Student: One glutamate stands out on this target, a transglutaminase domain-containing protein from the DPANN group: it lies in a strand, and two arginines of the binder, a 77-residue miniprotein, reach for it. Here are the sequences.
Target: MEDKKLEEILPALNNLAKVLPECWGADTSSDPESWNMFNRCYGQCAVTALLVQDYCGGKIVNCTLEVPRWGEKGKSVSYYFNKIGNLEIDLTKHQFPEDTEVPKGVDKKKDFPTTRDYVLFYEPTAKRYELLKERVEKELAKL
Starting binder: QEEEEEEEEDEDAFFNFGSRAALLRLYRKHRKQVLELYALNSGDEAEVEKFKEAASTNKEKFFKLFKKMLRKYIRVR

The two are predicted to dock like this:
């Protein structure tokens, strides 16, 4: 099952992995002031999960991620990525220290029909997503 | 390099990306995409050539490298 699903999504996943580092910027990050060229995916998890869903399918999932040694005592963050069958697709984990453990993703729908709907309801995220999407579309056309 | 042998002991763990036959099939059918993804992970063309060489000369190393690369983008639950 996951072997066949990975084969089906591999072309789109490869293309996204190729273009996203050039499309991410401070203006697509949830924390522009901390974003930098050495951590291009910083603050990009929600907008990236939206794009991965657009191109690869599946659903958006969330976990509460404990990031060791972020800040004074470590930091708990809300973290988004994708689920397709039993595969979790995560193109932004490398923003965190190598020893960061990512718990299993689950729905975070609140009162919305889907996690996608919940994420897009927050206007600043929706605006960053549209900006990133435009850049990704332009870069993908060049392939 | 020496850490790869310790990672080989970790291959006895339960966490894998499908069977070796499935990974070989993926590589043979989608060689360009796999190599491009590997290049993105390694950032070095010389490492891509080592991966390609392993595919024909050292199957154990090939699968170890392939799974390690896939774990950067994918988790199996």
């Amino acid at each position: 099952m996951e072997d066949k699903k990975l084969e089906e999504i591999l072309p789109a996943l490869n293309n996204l992995a190729k273009v996203l580092p050039e499309c991410w910027g401070a203006d697509t990050s949830s924390d522009p002031e901390s974003w930098n060229m050495f951590n291009r995916c910083y603050g990009q998890c929600a907008v990236t999960a939206l794009l991965v869903q657009d191109y690869c399918g599946g659903k958006i999932v969330n976990c509460t991620l404990e990031v060791p040694r972020w800040g004074e005592k470590g930091k708990s963050v809300s973290y988004y990525f994708n689920k397709i069958g039993n595969l979790e697709i995560d193109l932004t984990k490398h923003q965190f220290p190598e020893d960061t453990e990512v718990p299993k993703g689950v729905d975070k729908k609140k009162d919305f029909p889907t996690t996608r709907d919940y994420v897009l309801f927050y206007e600043p995220t929706a605006k960053r997503y549209e900006l990133l999407k435009e850049r990704v579309e332009k870069e993908l056309a060049k392939l | 390099q020496e850490e790869e042998e310790e990672e080989e002991e970790d291959e006895d763990a339960f966490f894998n990306f499908g069977s070796r036959a499935a990974l070989l099939r993926l590589y043979r059918k989608h060689r360009k995409q796999v190599l491009e993804l590997y290049a993105l992970n390694s950032g070095d063309e010389a490492e891509v050539e080592k991966f390609k060489e392993a595919a024909s000369t050292n199957k154990e190393k090939f699968f170890k490298l392939f799974k390690k690369m896939l774990r950067k983008y994918i988790r199996v639950r």
Which residues are those, and what surrounds them?

Tutor: The glutamate is the target's E88. Binder R75 and R77 both form salt bridges with it, and R75 also pairs with the target's D90. Nearby, binder I74 packs against target L6, L13, L87 and I89. Binder helices 2 and 3 lie along the target's helical face, around E7, L10, N14 and K18. Every structure and every effect on binding we discuss is computed by a prediction model that scores the interface; none is measured.

Student: Round 1 makes two changes to the start: L37→Y in helix 3 and Y73→D in helix 5. Is the result predicted to be preferred over the starting design?

Tutor: No, the starting design is predicted to bind far better, so it stays the current lead. L37 packs on target N14, while Y73 packs on L91 and shares a backbone pairing with D90. Neither new side chain is placed with confidence. Y73→D brings a negative charge close to D90, which probably hurts.

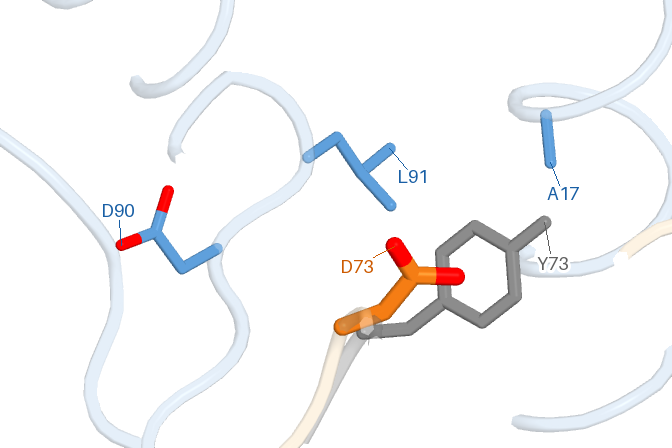
Y73→D on the binder, with the old side chain gray, the new one orange and target residues A17, D90 and L91 blue. Each close-up shows one of several predicted models, with close polar atoms joined by dashes; some don't hold up in repeat predictions, and the text doesn't count them.

Student: Round 2 goes back to the start and combines V34→A with R75→K. Helpful or harmful?

Tutor: Harmful, by a large predicted margin; the lead is unchanged. V34 only grazes target L10, but R75 bridges E88 and D90 and also packs on V102. The model can't settle either replacement. Lysine keeps the positive charge, so charge alone may not replace arginine's larger charged group.

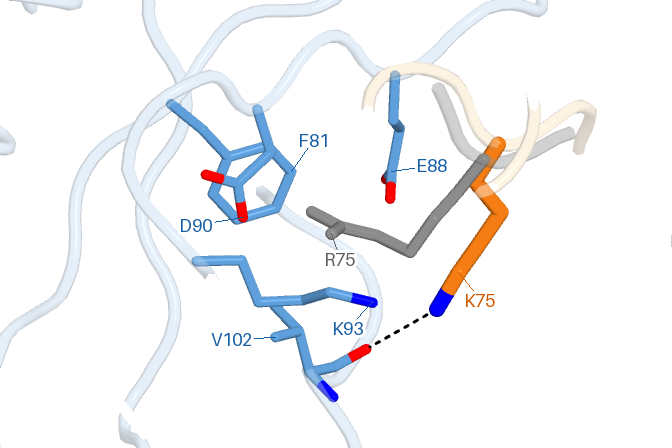
R75→K on the binder, near target residues E88, D90 and V102.

Student: Round 3 pairs A22→T with L37→F. Is that a stronger or weaker binder?

Tutor: Much weaker, according to the prediction, and the start remains in front. A22 sits against target D3, and L37 against N14. Both new side chains lack a reliable position. Phenylalanine is bulkier than leucine, as tyrosine was in round 1, so a rigid ring may suit position 37 poorly, though each ring was tried alongside another change.

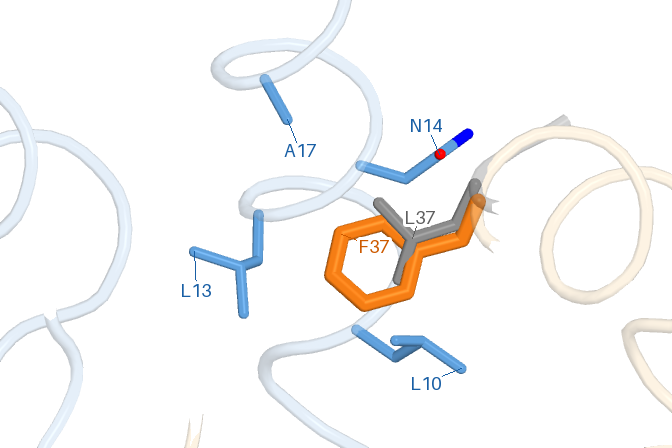
L37→F on the binder, near target residues L10, L13 and N14.

Student: In round 4, L70→F and I74→L go in together. Would this variant be preferred over the lead?

Tutor: No, the lead is predicted to bind better. F70 does gain packing on target L6, which L70 hardly met. L74, however, keeps L87 and I89 but loses L6 and L13. Elsewhere, H30 lets go of L10 and L40 of A17. Leucine is as greasy as isoleucine but shaped differently, which may explain the poorer fit.

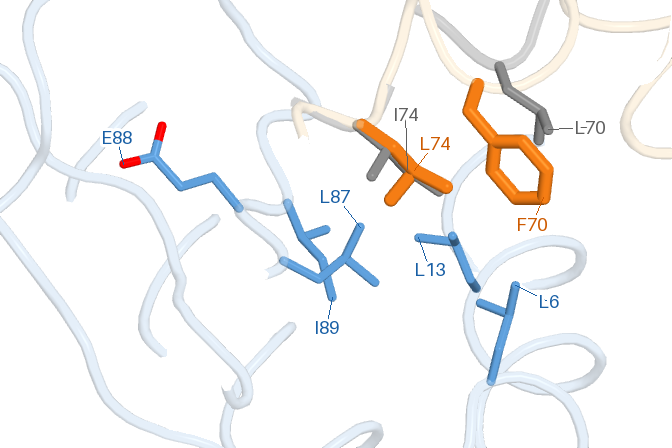
I74→L and L70→F on the binder, near target residues L6, L13, L87 and I89.

Student: Round 5 changes N41→V in helix 3 and V76→P in the strand. Harmful or helpful?

Tutor: Harmful, the model predicts, so the start is still the lead. N41 has no steady contact before or after, and position 76 merely brushes N86 and L87 either way. R75 gains hydrogen bonds to the backbone of V102 and P103, but L26 and H30 lose L10, and E36 loses its hydrogen bond to N14. Those losses lie away from both changes, so the contacts don't show which one is to blame.

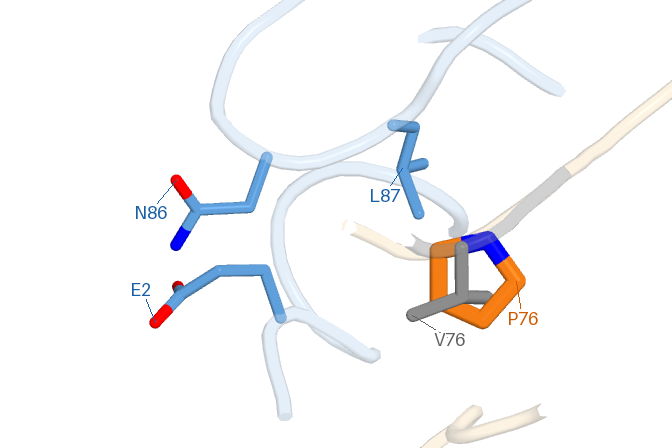
V76→P on the binder, near target residues N86 and L87.

Student: Round 6 trims two strand residues, I74→V and V76→S. Stronger or weaker?

Tutor: Weaker, with a large predicted drop, and the lead holds. I74 starts out packed among L6, L13, L87 and I89; afterwards neither position has a dependable placement. Valine is smaller than isoleucine and probably fills that greasy patch less well, but the serine came along too, so the blame can't be divided.

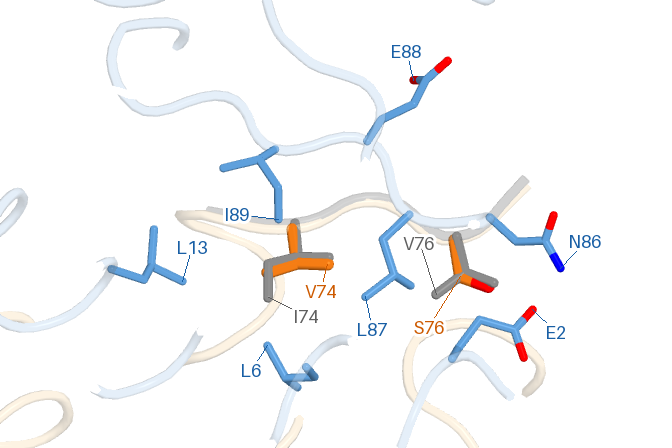
I74→V and V76→S on the binder, near target residues L6, L13, L87 and I89.

Student: Round 7 tries L37→Y again, now with R75→M. Is it preferred over the lead?

Tutor: No, the lead is predicted to be far better. The contacts at stake are L37 on N14 and R75 on E88, D90 and V102, and the new side chains have no trustworthy pose. Methionine is long but uncharged, so it cannot form salt bridges with E88 and D90.

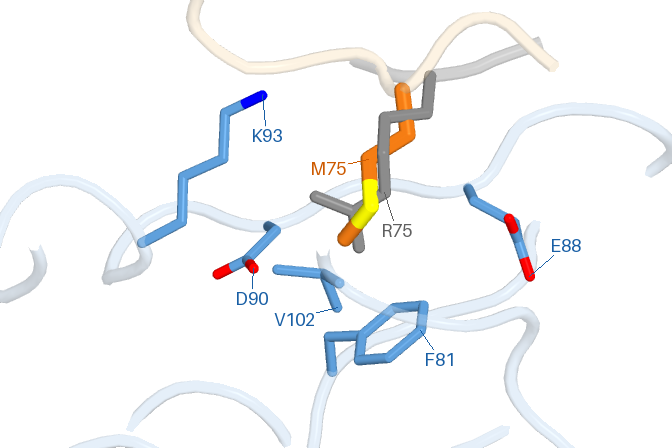
R75→M on the binder, near target residues E88, D90 and V102.

Student: Round 8 replaces two positive residues: K29→M and R77→L. How does the complex fare?

Tutor: The pair is harmful, with a large predicted loss, and the start stays ahead. K29 lies near E7 with little contact. R77 does more: a salt bridge with E88, a backbone pairing with N86 and a hydrogen bond to the backbone of V102. Neither replacement is positioned confidently. Losing positive charge beside acidic residues is the likely problem.

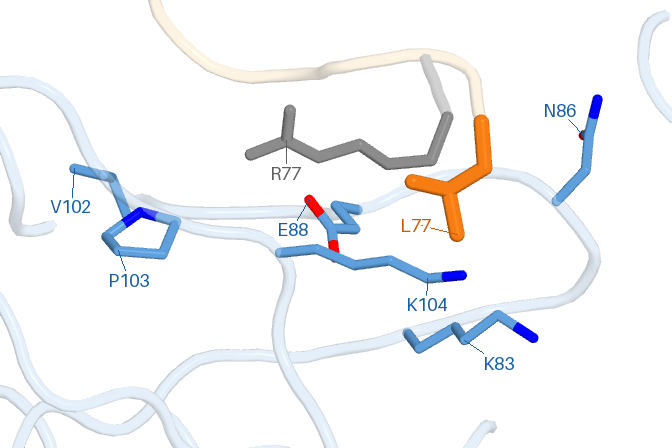
R77→L on the binder, near target residues N86, E88 and V102.

Student: Round 9 sets K29→Q beside R75→Q. Stronger or weaker?

Tutor: Much weaker, in the model's estimate, so nothing is carried forward. Here Q75 is clearly placed: it packs on F81, E88, D90 and V102, keeps the backbone pairing with E88 and hydrogen-bonds to D90. Both salt bridges are gone, though, and E36 loses its own with K18. Glutamine is polar but neutral, so contact without charge seems not to be enough here.

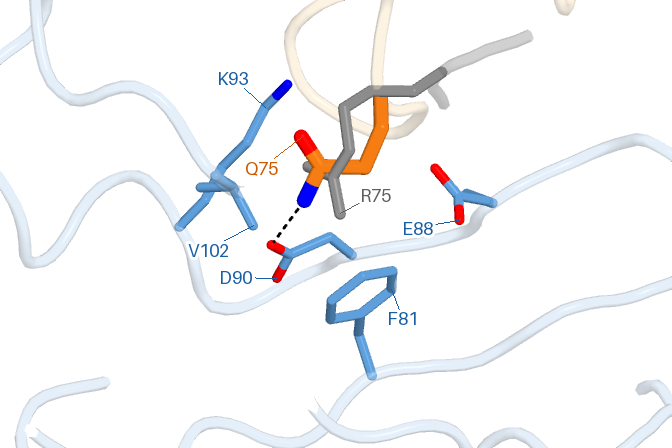
R75→Q on the binder, near target residues F81, E88, D90 and V102.

Student: Round 10 changes helix 3 twice, E36→R and L40→A. Would it be preferred?

Tutor: No, the lead is predicted to bind far better. E36 forms a salt bridge with target K18 and a hydrogen bond to N14; L40 packs on A17 and K18. The model loses confidence in both positions. Arginine would set positive against positive at K18, a likely cost.

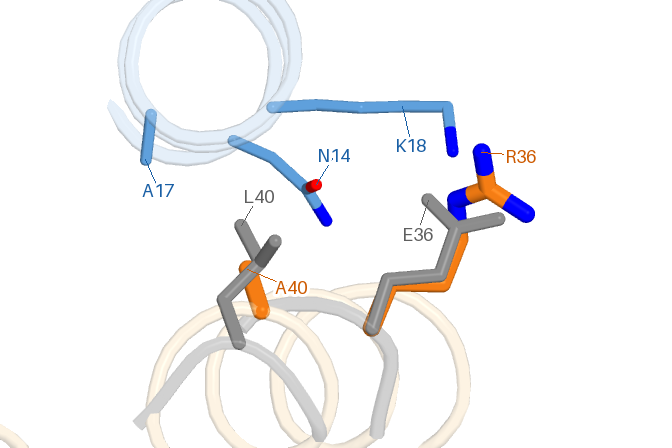
E36→R and L40→A on the binder, near target residues N14, A17 and K18.

Student: Round 11 has L37→M and K72→H. Helpful or harmful?

Tutor: Helpful, by prediction, and this becomes the current lead. M37 packs on L10, L13 and N14, where L37 met only N14. K72 barely brushed D90; H72 packs on H94 and hydrogen-bonds to it through both side chain and backbone. H30 gives up its hydrogen bond to E7. Methionine is flexible and greasy, which may suit L10 and L13, but the two changes can't be credited separately.

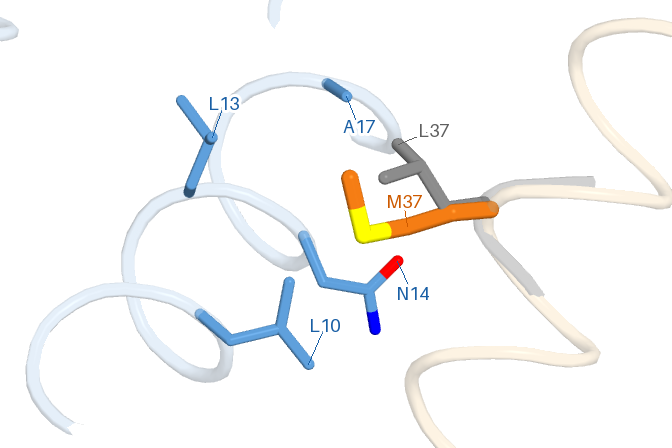
L37→M on the binder, near target residues L10, L13 and N14.

Student: On that new lead, round 12 makes E36→D and L40→I. Stronger or weaker?

Tutor: Weaker, the model expects, so the round 11 design stays in front. D36 keeps the salt bridge with K18 but loses the hydrogen bond to N14, and I40 still packs on A17 and K18. H30 regains its bond to E7, while F17 loses L6 and Y73 loses A17. Aspartate is shorter than glutamate, which may be why N14 slips out of reach.

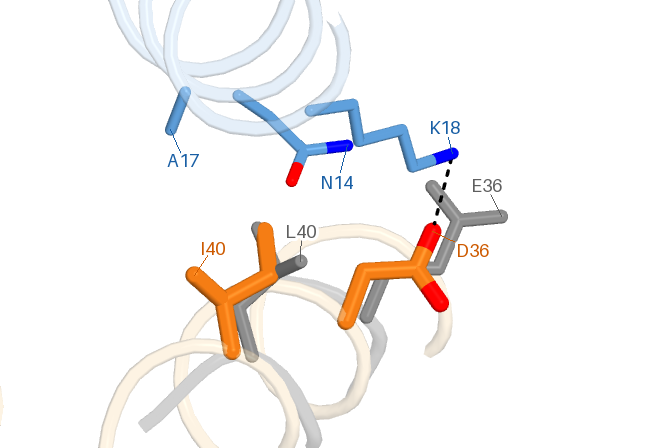
L40→I and E36→D on the binder, near target residues N14, A17 and K18.

Student: Round 13 changes R25→N and brings back R75→K. Is it preferred over the lead?

Tutor: No, the lead is predicted to be far better. R25 had a salt bridge with E7; N25 scarcely meets it. K75 keeps the backbone pairing with E88 and bonds to the backbone of V102, but has no salt bridge with E88 or D90. Lost charge pairing at both positions is a plausible cause.

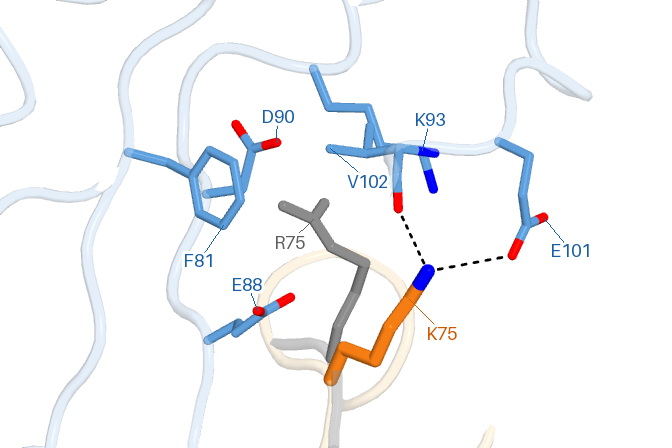
R75→K on the binder, near target residues E88, D90 and V102.

Student: Round 14 combines Q33→S with K61→I. Harmful or helpful?

Tutor: Helpful, on the model's prediction, and it takes over as the lead. S33 still packs on N14 but drops L10, and position 61 touches nothing steadily before or after. H30 gains a hydrogen bond to the backbone of E7. That is thin evidence: the contacts don't really account for the improvement.

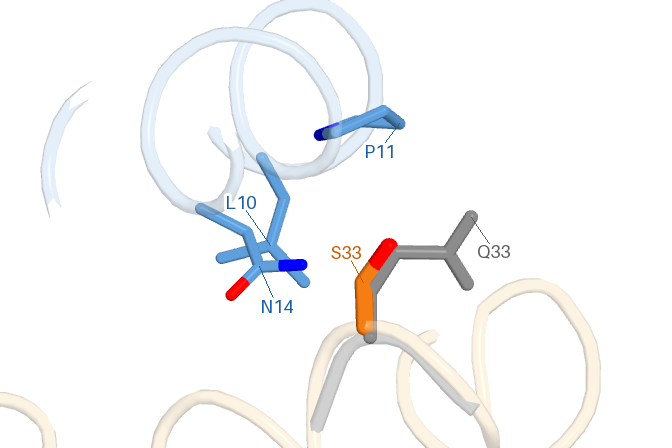
Q33→S on the binder, near target residues L10 and N14.

Student: Round 15 puts G18→F in a loop and L26→I in helix 2. Stronger or weaker?

Tutor: Stronger, as predicted, and both changes are carried forward. G18 made no steady contact; F18 packs on E2, D3, L6 and L87. I26 shifts from L6, E7 and L10 to D3 and E7. I74 loses L13, and R75 loses its packing on E88 but not the salt bridge. A large aromatic ring where there was no side chain probably adds greasy contact, though L26→I wasn't tested apart from it.

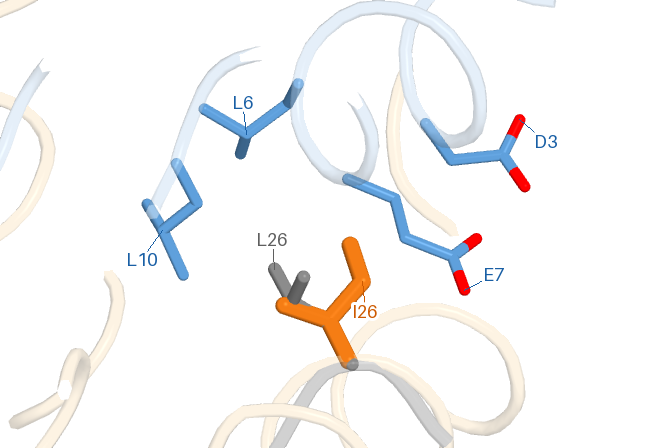
L26→I on the binder, near target residues D3, L6, E7 and L10.

Student: Round 16 swaps charges, R20→D and E60→K. Is it preferred over the lead?

Tutor: Neither is preferred; the two are predicted to bind about equally, so the lead stays. Neither position has a steady target contact before or after. F18 loses E2 and I26 loses D3, with little apparent effect. Charge swaps away from the interface would be expected to matter little.

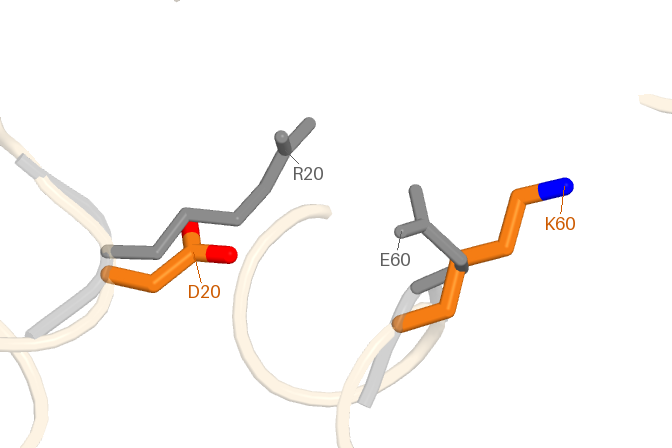
R20→D and E60→K on the binder, with no target residue close enough to be drawn.

Student: So which design finishes on top?

Tutor: The round 15 design, predicted to bind far better than the start. It carries G18→F, L26→I, Q33→S, L37→M, K61→I and K72→H.
Final binder: QEEEEEEEEDEDAFFNFFSRAALLRIYRKHRKSVLEMYALNSGDEAEVEKFKEAASTNKEIFFKLFKKMLRHYIRVR

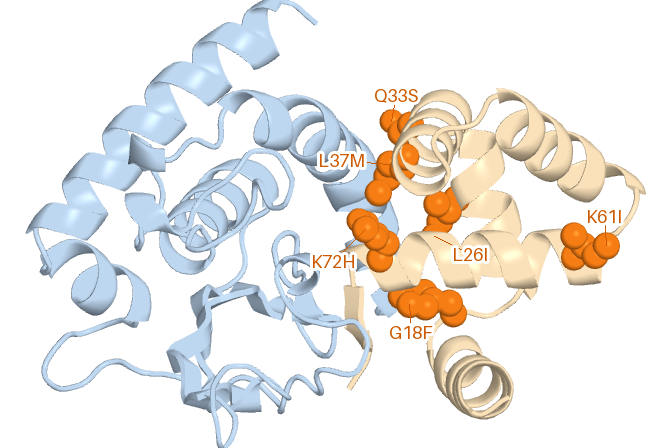
The whole final complex, with the target pale blue, the binder pale orange and the side chains that differ from the start shown as orange spheres.

Student: What does this target want from a binder, then?

Tutor: The predictions favor arginine at 75 and 77, facing E88 and D90. Lysine, methionine and glutamine at 75, and leucine at 77, all went with large losses, though always beside another change. Positive charge also looks useful at 25 and 29, near E7, while 36 favors glutamate facing K18 and N14: arginine there came with a large loss, aspartate with a smaller one.

Greasy positions need the right shape as well. The predictions favor isoleucine at 74 over leucine or valine, leucine at 40 over alanine or isoleucine, and a flexible methionine at 37 rather than an aromatic ring. Phenylalanine at 18 and histidine at 72 look promising for the contacts they add, but each arrived with a partner. Avoid stripping charge from the arginines, placing positive charge against K18, or putting negative charge beside D90. Whether any of these designs really binds is still unknown.